Minibinder variants against Contactin-1

The target was an Ig-like C2-type domain of human Contactin-1.

Target sequence: PTFEMNPMKKKILAAKGGRVIIECKPKAAPKPKFSWSKGTEWLVNSSRILIWEDGSLEINNITRNDGGIYTCFAENNRGKANSTGTLV

Starting binder sequence: SALIRRLFRAAKRIIKKIEAKVQKMEGKELEKARKLMGSIAFNVREARRAKSFRDKLRYMRNAFRFLIKAARHAGVPEKDAREALRMVREGSQ

Structure prediction before any mutation:
């Protein structure tokens, strides 16, 4: 996979109490498996945080603590790639 | 291993300090920070996934090398990242 032509948005704006969806759309064939980190910590599905099959990350009920650096990882049998953005 | 857990905690602590600075960045400054932070996140993830102690240390070595660059870029003291890199090198011997 590669993000050379499709990098994650550098800065994502969100309001407290709101919902944000961060897209992860690398060029990849075959379709990659997706995972996400905030800082250095792996994100997992929860009531507030959803990782969709298309790679998108959804965060509900935004708080100030959700601000930070988010990284999408995409991996298939041809390689690995990542892209990083900041939630403000 | 106790060493590996210490290294992960150190990375988390330093990243949090850098994140505070990155949130105020824009333009080319932010782009450089974003790339450095992505490289750090990638190597920490690979370290967590790695099966052997040697591979975990190799990935953490890479992560702290990028962390030093990110700390310098963000104006965060480099001391903690350099200390962690020293611990990785000692643990590899």

All structures and outcomes described here are computed predictions, plausible but not verified by measurement.

Candidate 1. The Arg45→Ile variant was expected to bind more weakly than the starting design. In the binder's second helix, Arg45 had hydrogen-bonded to target Ser35 and rested against target Trp42 and Phe73. With isoleucine, the binder could not be placed reliably, perhaps because a short, branched side chain could not span that surface. Arginine stayed.

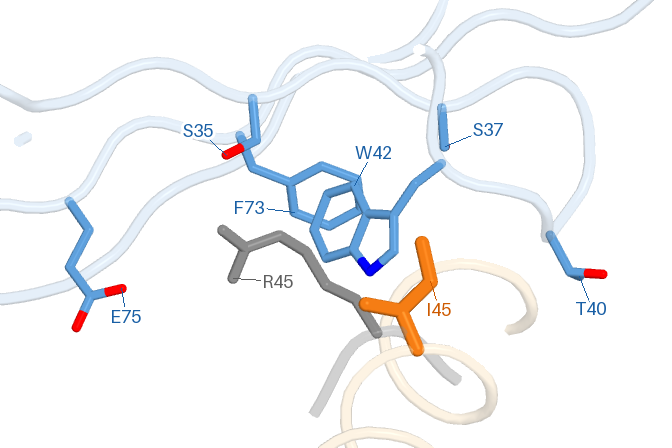
Arg45→Ile near target Ser35, Trp42 and Phe73, with the old side chain in gray, the new one in orange and target residues in blue. These views use one predicted model apiece and draw its polar contacts as dashes; the text follows the consensus of the predictions, so the two can differ.

Candidate 2. Ile15→Phe, in the first helix, was evaluated and predicted to bind far more strongly than the starting design. Isoleucine had touched the target loop at Gly39 and Thr40. Phenylalanine kept both contacts and also reached target Ile69 on a strand, probably burying more nonpolar surface. This became the best design so far.

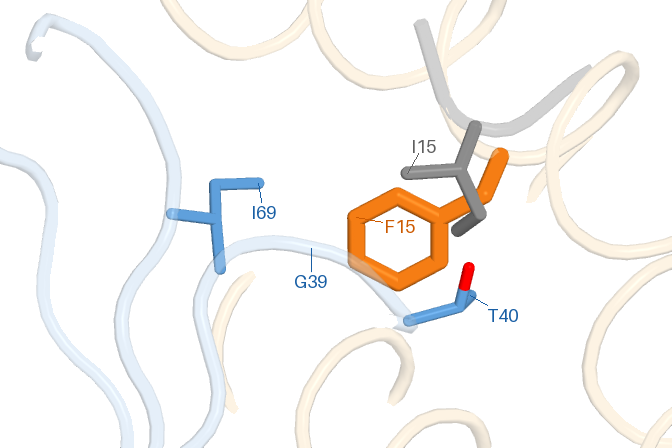
Ile15→Phe beside target Gly39, Thr40 and Ile69.

Candidate 3. Predicted binding by the Glu19→Val variant trailed that of the best design so far. From the first helix, glutamate had lain against target Gly68 and Ile69 and hydrogen-bonded to the latter's backbone. Valine, whose side chain cannot form that bond, kept only the packing against Ile69 and was not adopted.

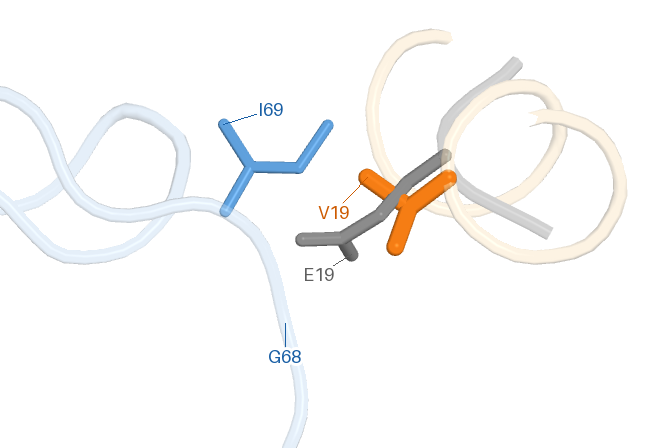
Glu19→Val beside target Gly68 and Ile69.

Candidate 4. With Phe15→Ser and Ala41→Gly together, predicted affinity diminished sharply. Phe15 had covered target Gly39, Thr40 and Ile69, while Ala41 in the second helix had met target Thr71. The variant had no dependable binding position and was dropped. Lost nonpolar surface or a helix loosened by glycine could have been responsible.

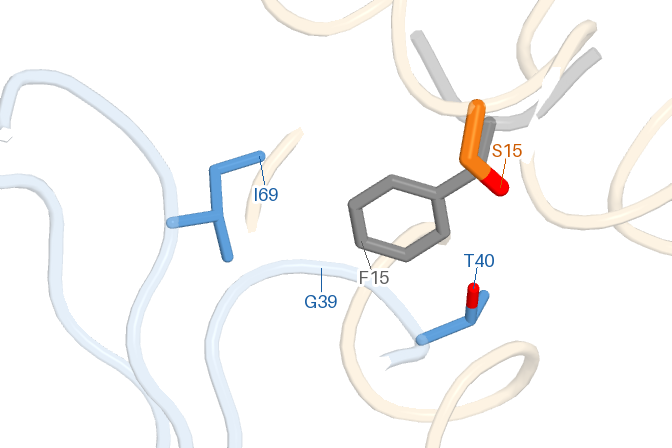
Phe15→Ser with target Gly39, Thr40 and Ile69.

Candidate 5. What Phe15→Trp and Leu30→Val did, in essence, was leave predicted binding as it was. Tryptophan met the same target residues as phenylalanine, while valine, early in the second helix, lost leucine's contact with target Lys11. Binder Met25 and Glu26 also let go of that lysine, and binder Val22 left target Ile69. One mutation may have offset the other, and neither was kept.

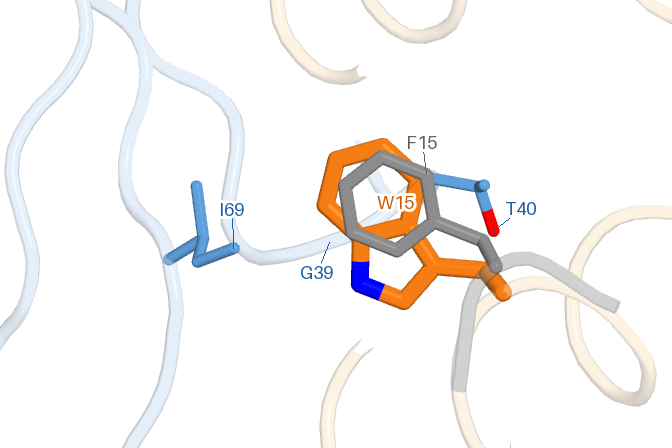
Phe15→Trp with target Gly39, Thr40 and Ile69.

Candidate 6. The computed effect of Glu19→Trp on binding was strongly negative. Glutamate had fitted against target Gly68 and Ile69, whereas tryptophan gave no reliable complex. The bulky ring probably lacked room and could not replace the bond to the target backbone, so glutamate remained.

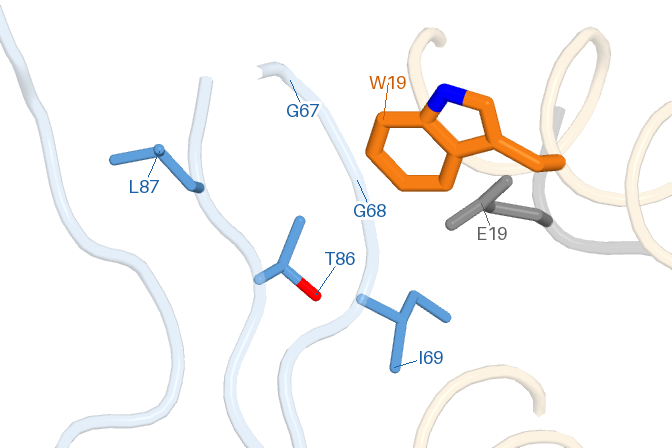
Glu19→Trp near target Gly68, Ile69, Thr86 and Leu87.

Candidate 7. The Arg49→Asp variant was expected to bind more weakly than the best design so far. On the second helix, arginine had leaned on target Trp42 and formed a salt bridge with target Glu75, despite the nearby positive charge of target Lys80. Aspartate lost the bridge and only grazed Trp42. Relief from repulsion apparently did not compensate, and arginine was retained.

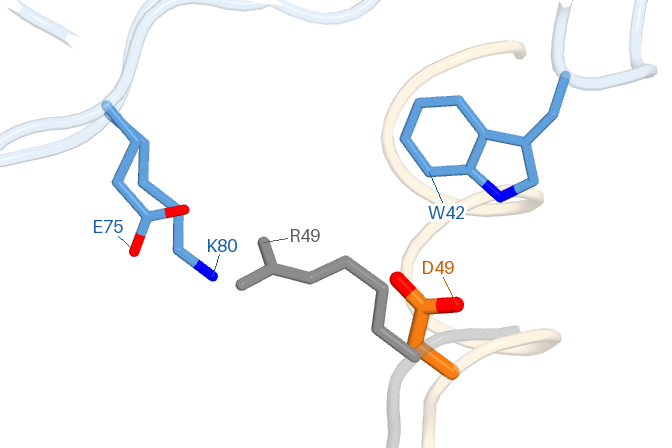
Arg49→Asp with target Trp42, Glu75 and Lys80.

Candidate 8. Glu46→Arg was evaluated next and predicted to bind far more weakly. This second-helix glutamate had paired with target Lys80 while lying near the like-charged target Glu75. Arginine reversed the arrangement, pairing with Glu75 and approaching Lys80, and binder Glu26 lost its bridge to target Lys11. The Lys80 pairing seemed the more valuable, and the mutation was dropped.

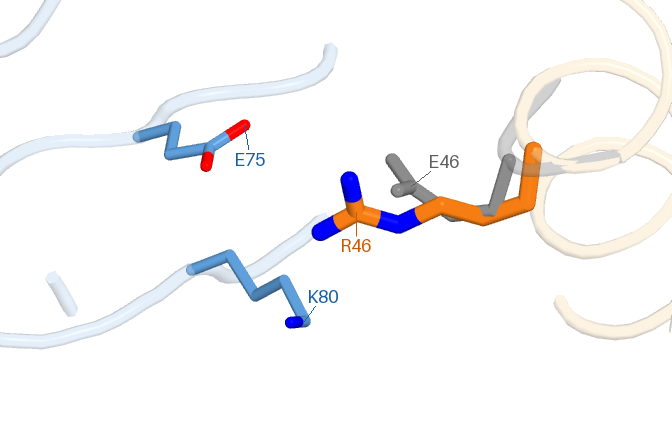
Glu46→Arg with target Glu75 and Lys80.

Candidate 9. With Arg34→Tyr and Arg45→Met, both in the second helix, modelled binding surpassed that of the best design so far. Tyrosine kept arginine's contacts with target Lys10 and Thr84, added Gly85, and hydrogen-bonded to Thr86 and the Lys10 backbone. Methionine gave up the bond to target Ser35 but spread across target Ser37, Thr40, Glu41, Trp42 and Phe73. Elsewhere, binder Lys12 gained a salt bridge to target Glu41, and binder Glu26 lost its bridge to target Lys11. Neither mutation could be credited alone, and both were carried forward.

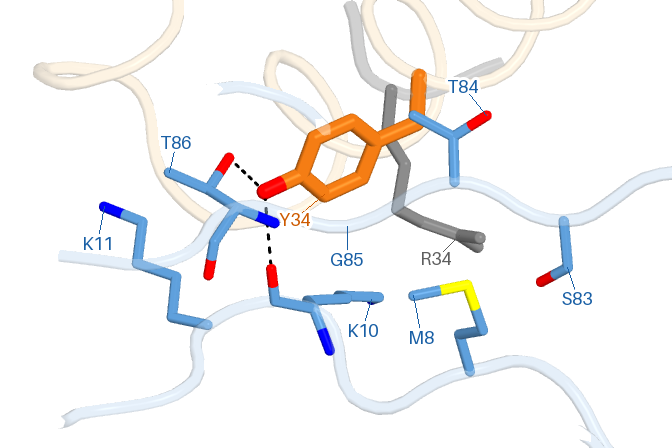
Arg34→Tyr near target Lys10, Thr84, Gly85 and Thr86.

Candidate 10. For Glu19→Ile, predicted affinity fell far below that of the best design so far. Like valine, isoleucine touched target Ile69 but lost the backbone bond and the Gly68 contact. Binder Val22 and Met37 also left target Ile69, and binder Leu30 left target Lys11, suggesting that glutamate helped seat both helices. Glu19 stayed.

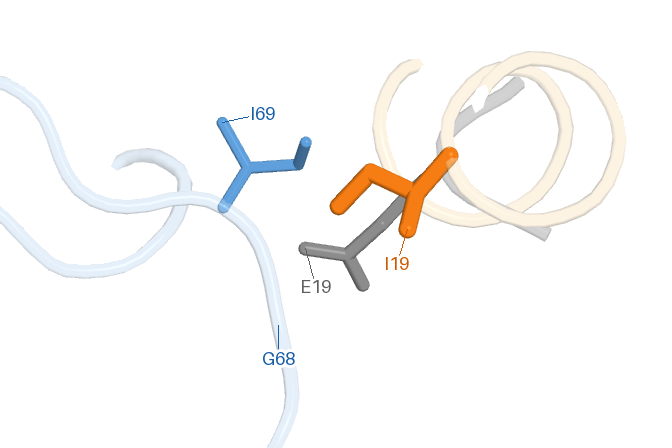
Glu19→Ile beside target Gly68 and Ile69.

Candidate 11. What Gln23→Gly and Ala41→Tyr did was greatly reduce predicted binding. The backbone of Gln23, in the first helix, had bonded to target Lys11, and Ala41 had brushed target Ser37, Gly39, Thr71 and Phe73. No trustworthy arrangement of the complex emerged, and the pair was discarded. Tyrosine may have crowded the interface, although glycine could also have destabilized its helix.

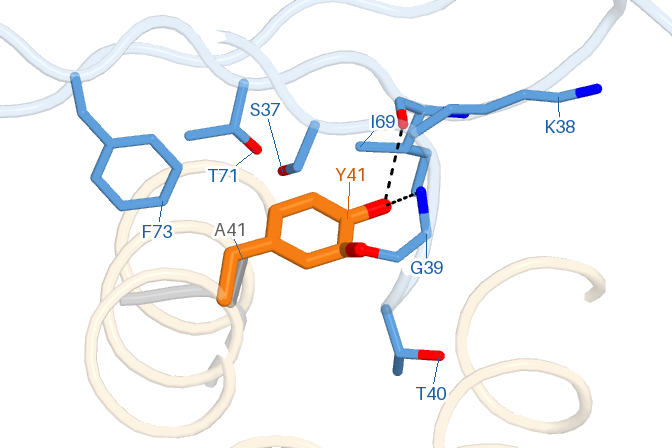
Ala41→Tyr near target Ser37, Gly39, Thr71 and Phe73.

Candidate 12. The joint effect of Met25→Asp and Glu46→Asp on modelled binding was strongly negative. In the loop between the binder's helices, position 25 lost its backbone hydrogen bond to target Lys11, and nearby binder Val22 and Leu30 lost their packing. Asp46 preserved the salt bridge to target Lys80. This pointed toward the loop mutation without isolating it, and neither was kept.

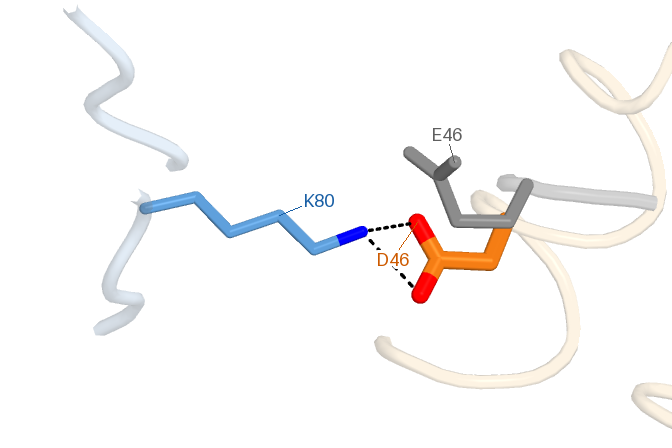
Glu46→Asp with target Lys80.

Candidate 13. The Val44→His variant was expected to bind much more weakly than the best design so far. Both side chains met target Thr40 from the second helix, so that contact did not explain the drop. However, binder Arg48 lost its bond to the Thr40 backbone and binder Leu30 left target Lys10, hinting that the larger ring shifted the helix. Valine remained.

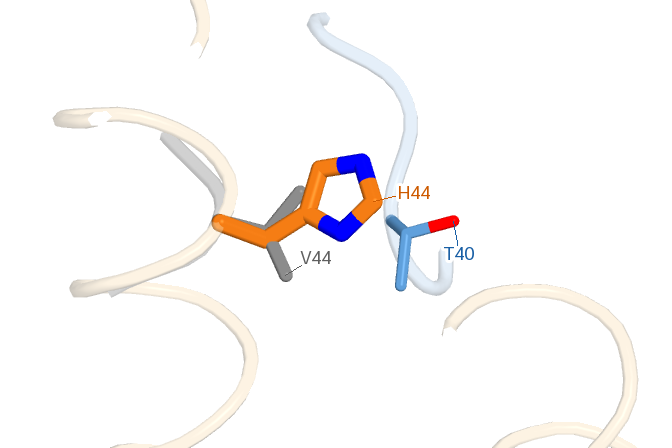
Val44→His beside target Thr40.

Candidate 14. Gly38→Tyr, on evaluation, gave weaker predicted binding. Midway along the second helix, glycine had only skimmed target Thr71, Asn82 and Thr84. Tyrosine pressed against target Thr71, Phe73 and Asn82 and hydrogen-bonded to the last, but binder Phe42 lost contact with target Lys80. The added bulk may have disturbed the neighbouring fit, and glycine was kept.

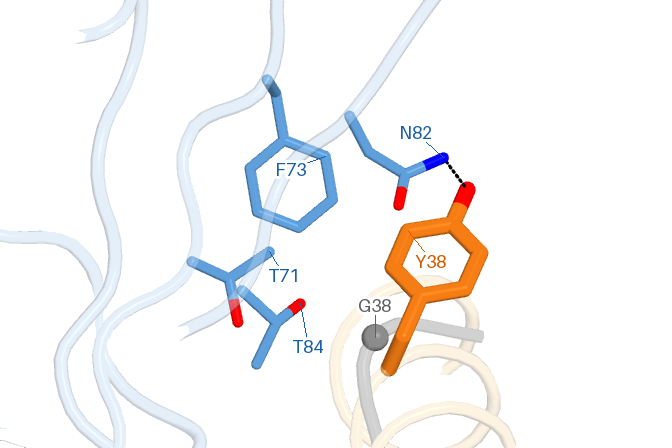
Gly38→Tyr with target Thr71, Phe73, Asn82 and Thr84.

Candidate 15. Computed binding by the Gln23→Glu variant resembled that of the best design so far. Both residues bonded to target Lys11 through their own backbone, which probably explained why the added charge mattered little. Glutamine stayed.

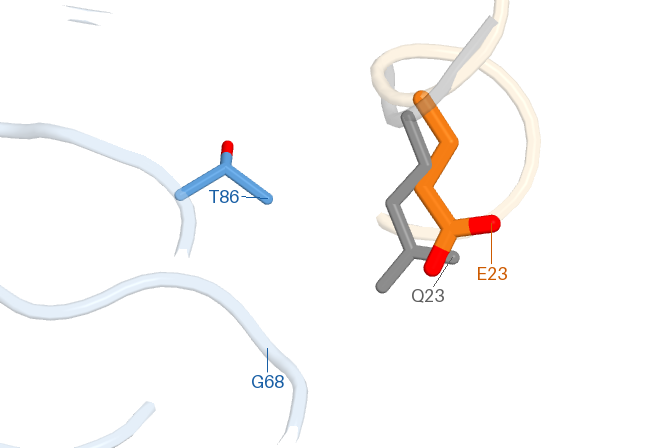
Gln23→Glu near target Gly68 and Thr86.

Candidate 16. With Tyr34→Leu, predicted affinity improved over the best design so far. Leucine gave up tyrosine's hydrogen bonds but still lay against target Lys10, Thr84 and Gly85, and it added target Ile69. Binder Gln23 gained a bond to the backbone of target Leu87, while binder Glu31 lost a salt bridge to target Lys10. Nonpolar fit appeared to outweigh the lost polar contacts, and leucine was carried forward.

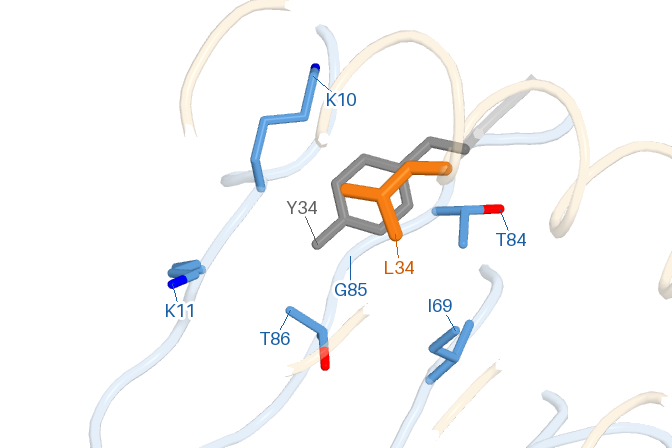
Tyr34→Leu with target Lys10, Ile69, Thr84 and Gly85.

Candidate 17. Together, Glu19→Leu and Met37→Val greatly reduced predicted binding. Leu19 and the second-helix Val37 both still touched target Ile69, but position 19 lost the backbone bond and its contact with target Gly68. Binder Val22 and Leu34 came away from target Ile69, as did binder Arg49 from target Trp42. This matched the other Glu19 replacements, though Val37 may have contributed, and both mutations were dropped.

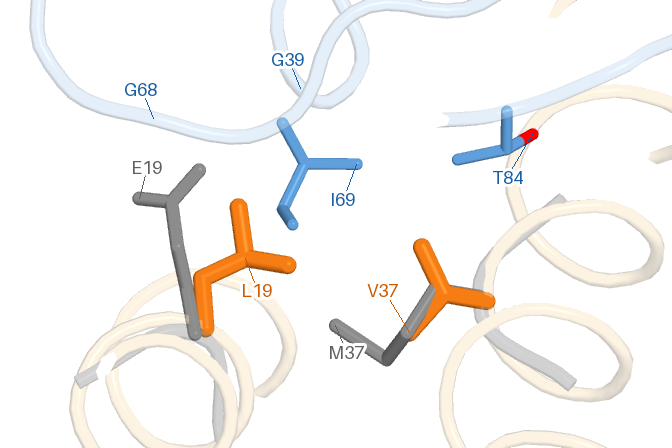
Glu19→Leu and Met37→Val near target Gly39, Gly68, Ile69 and Thr84.

The best design overall was candidate 16, which carried Ile15→Phe, Arg34→Leu and Arg45→Met. Its interface was modelled with confidence, and it was predicted to bind far more strongly than the starting design.

Final binder sequence: SALIRRLFRAAKRIFKKIEAKVQKMEGKELEKALKLMGSIAFNVMEARRAKSFRDKLRYMRNAFRFLIKAARHAGVPEKDAREALRMVREGSQ

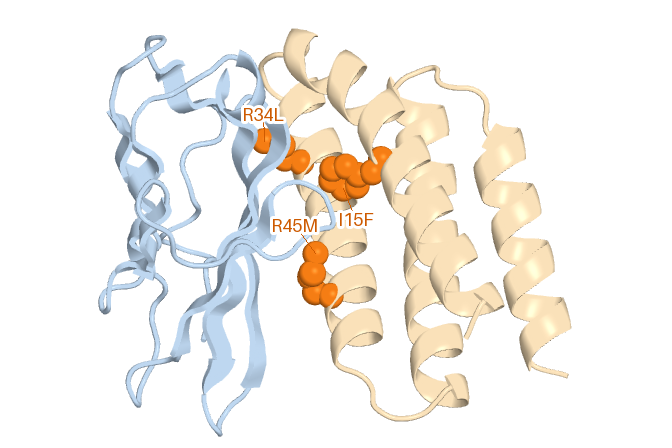
The whole final complex, with the target in pale blue, the binder in pale orange and the side chains that differ from the start as orange spheres.

The predictions favored a binder that surrounded target Ile69 with nonpolar side chains: an aromatic ring at position 15 and leucine at 34, alongside Val22 and Met37. They also favored glutamate at binder position 19, bonded to that target residue's backbone, over every nonpolar replacement tried. Near target Trp42 and Phe73, a long, flexible side chain such as methionine seemed to suit binder position 45, although methionine was never introduced alone. The preferred charges were an acid at binder position 46 facing target Lys80 and arginine at 49 facing target Glu75.

The predictions disfavored reversing either of those charges, shortening position 45 to isoleucine, or placing rings at binder Gly38 and Val44. Less certainly, because the evidence came from paired mutations, they favored leaving Ala41 unchanged and preserving the backbone bond from binder Met25 to target Lys11.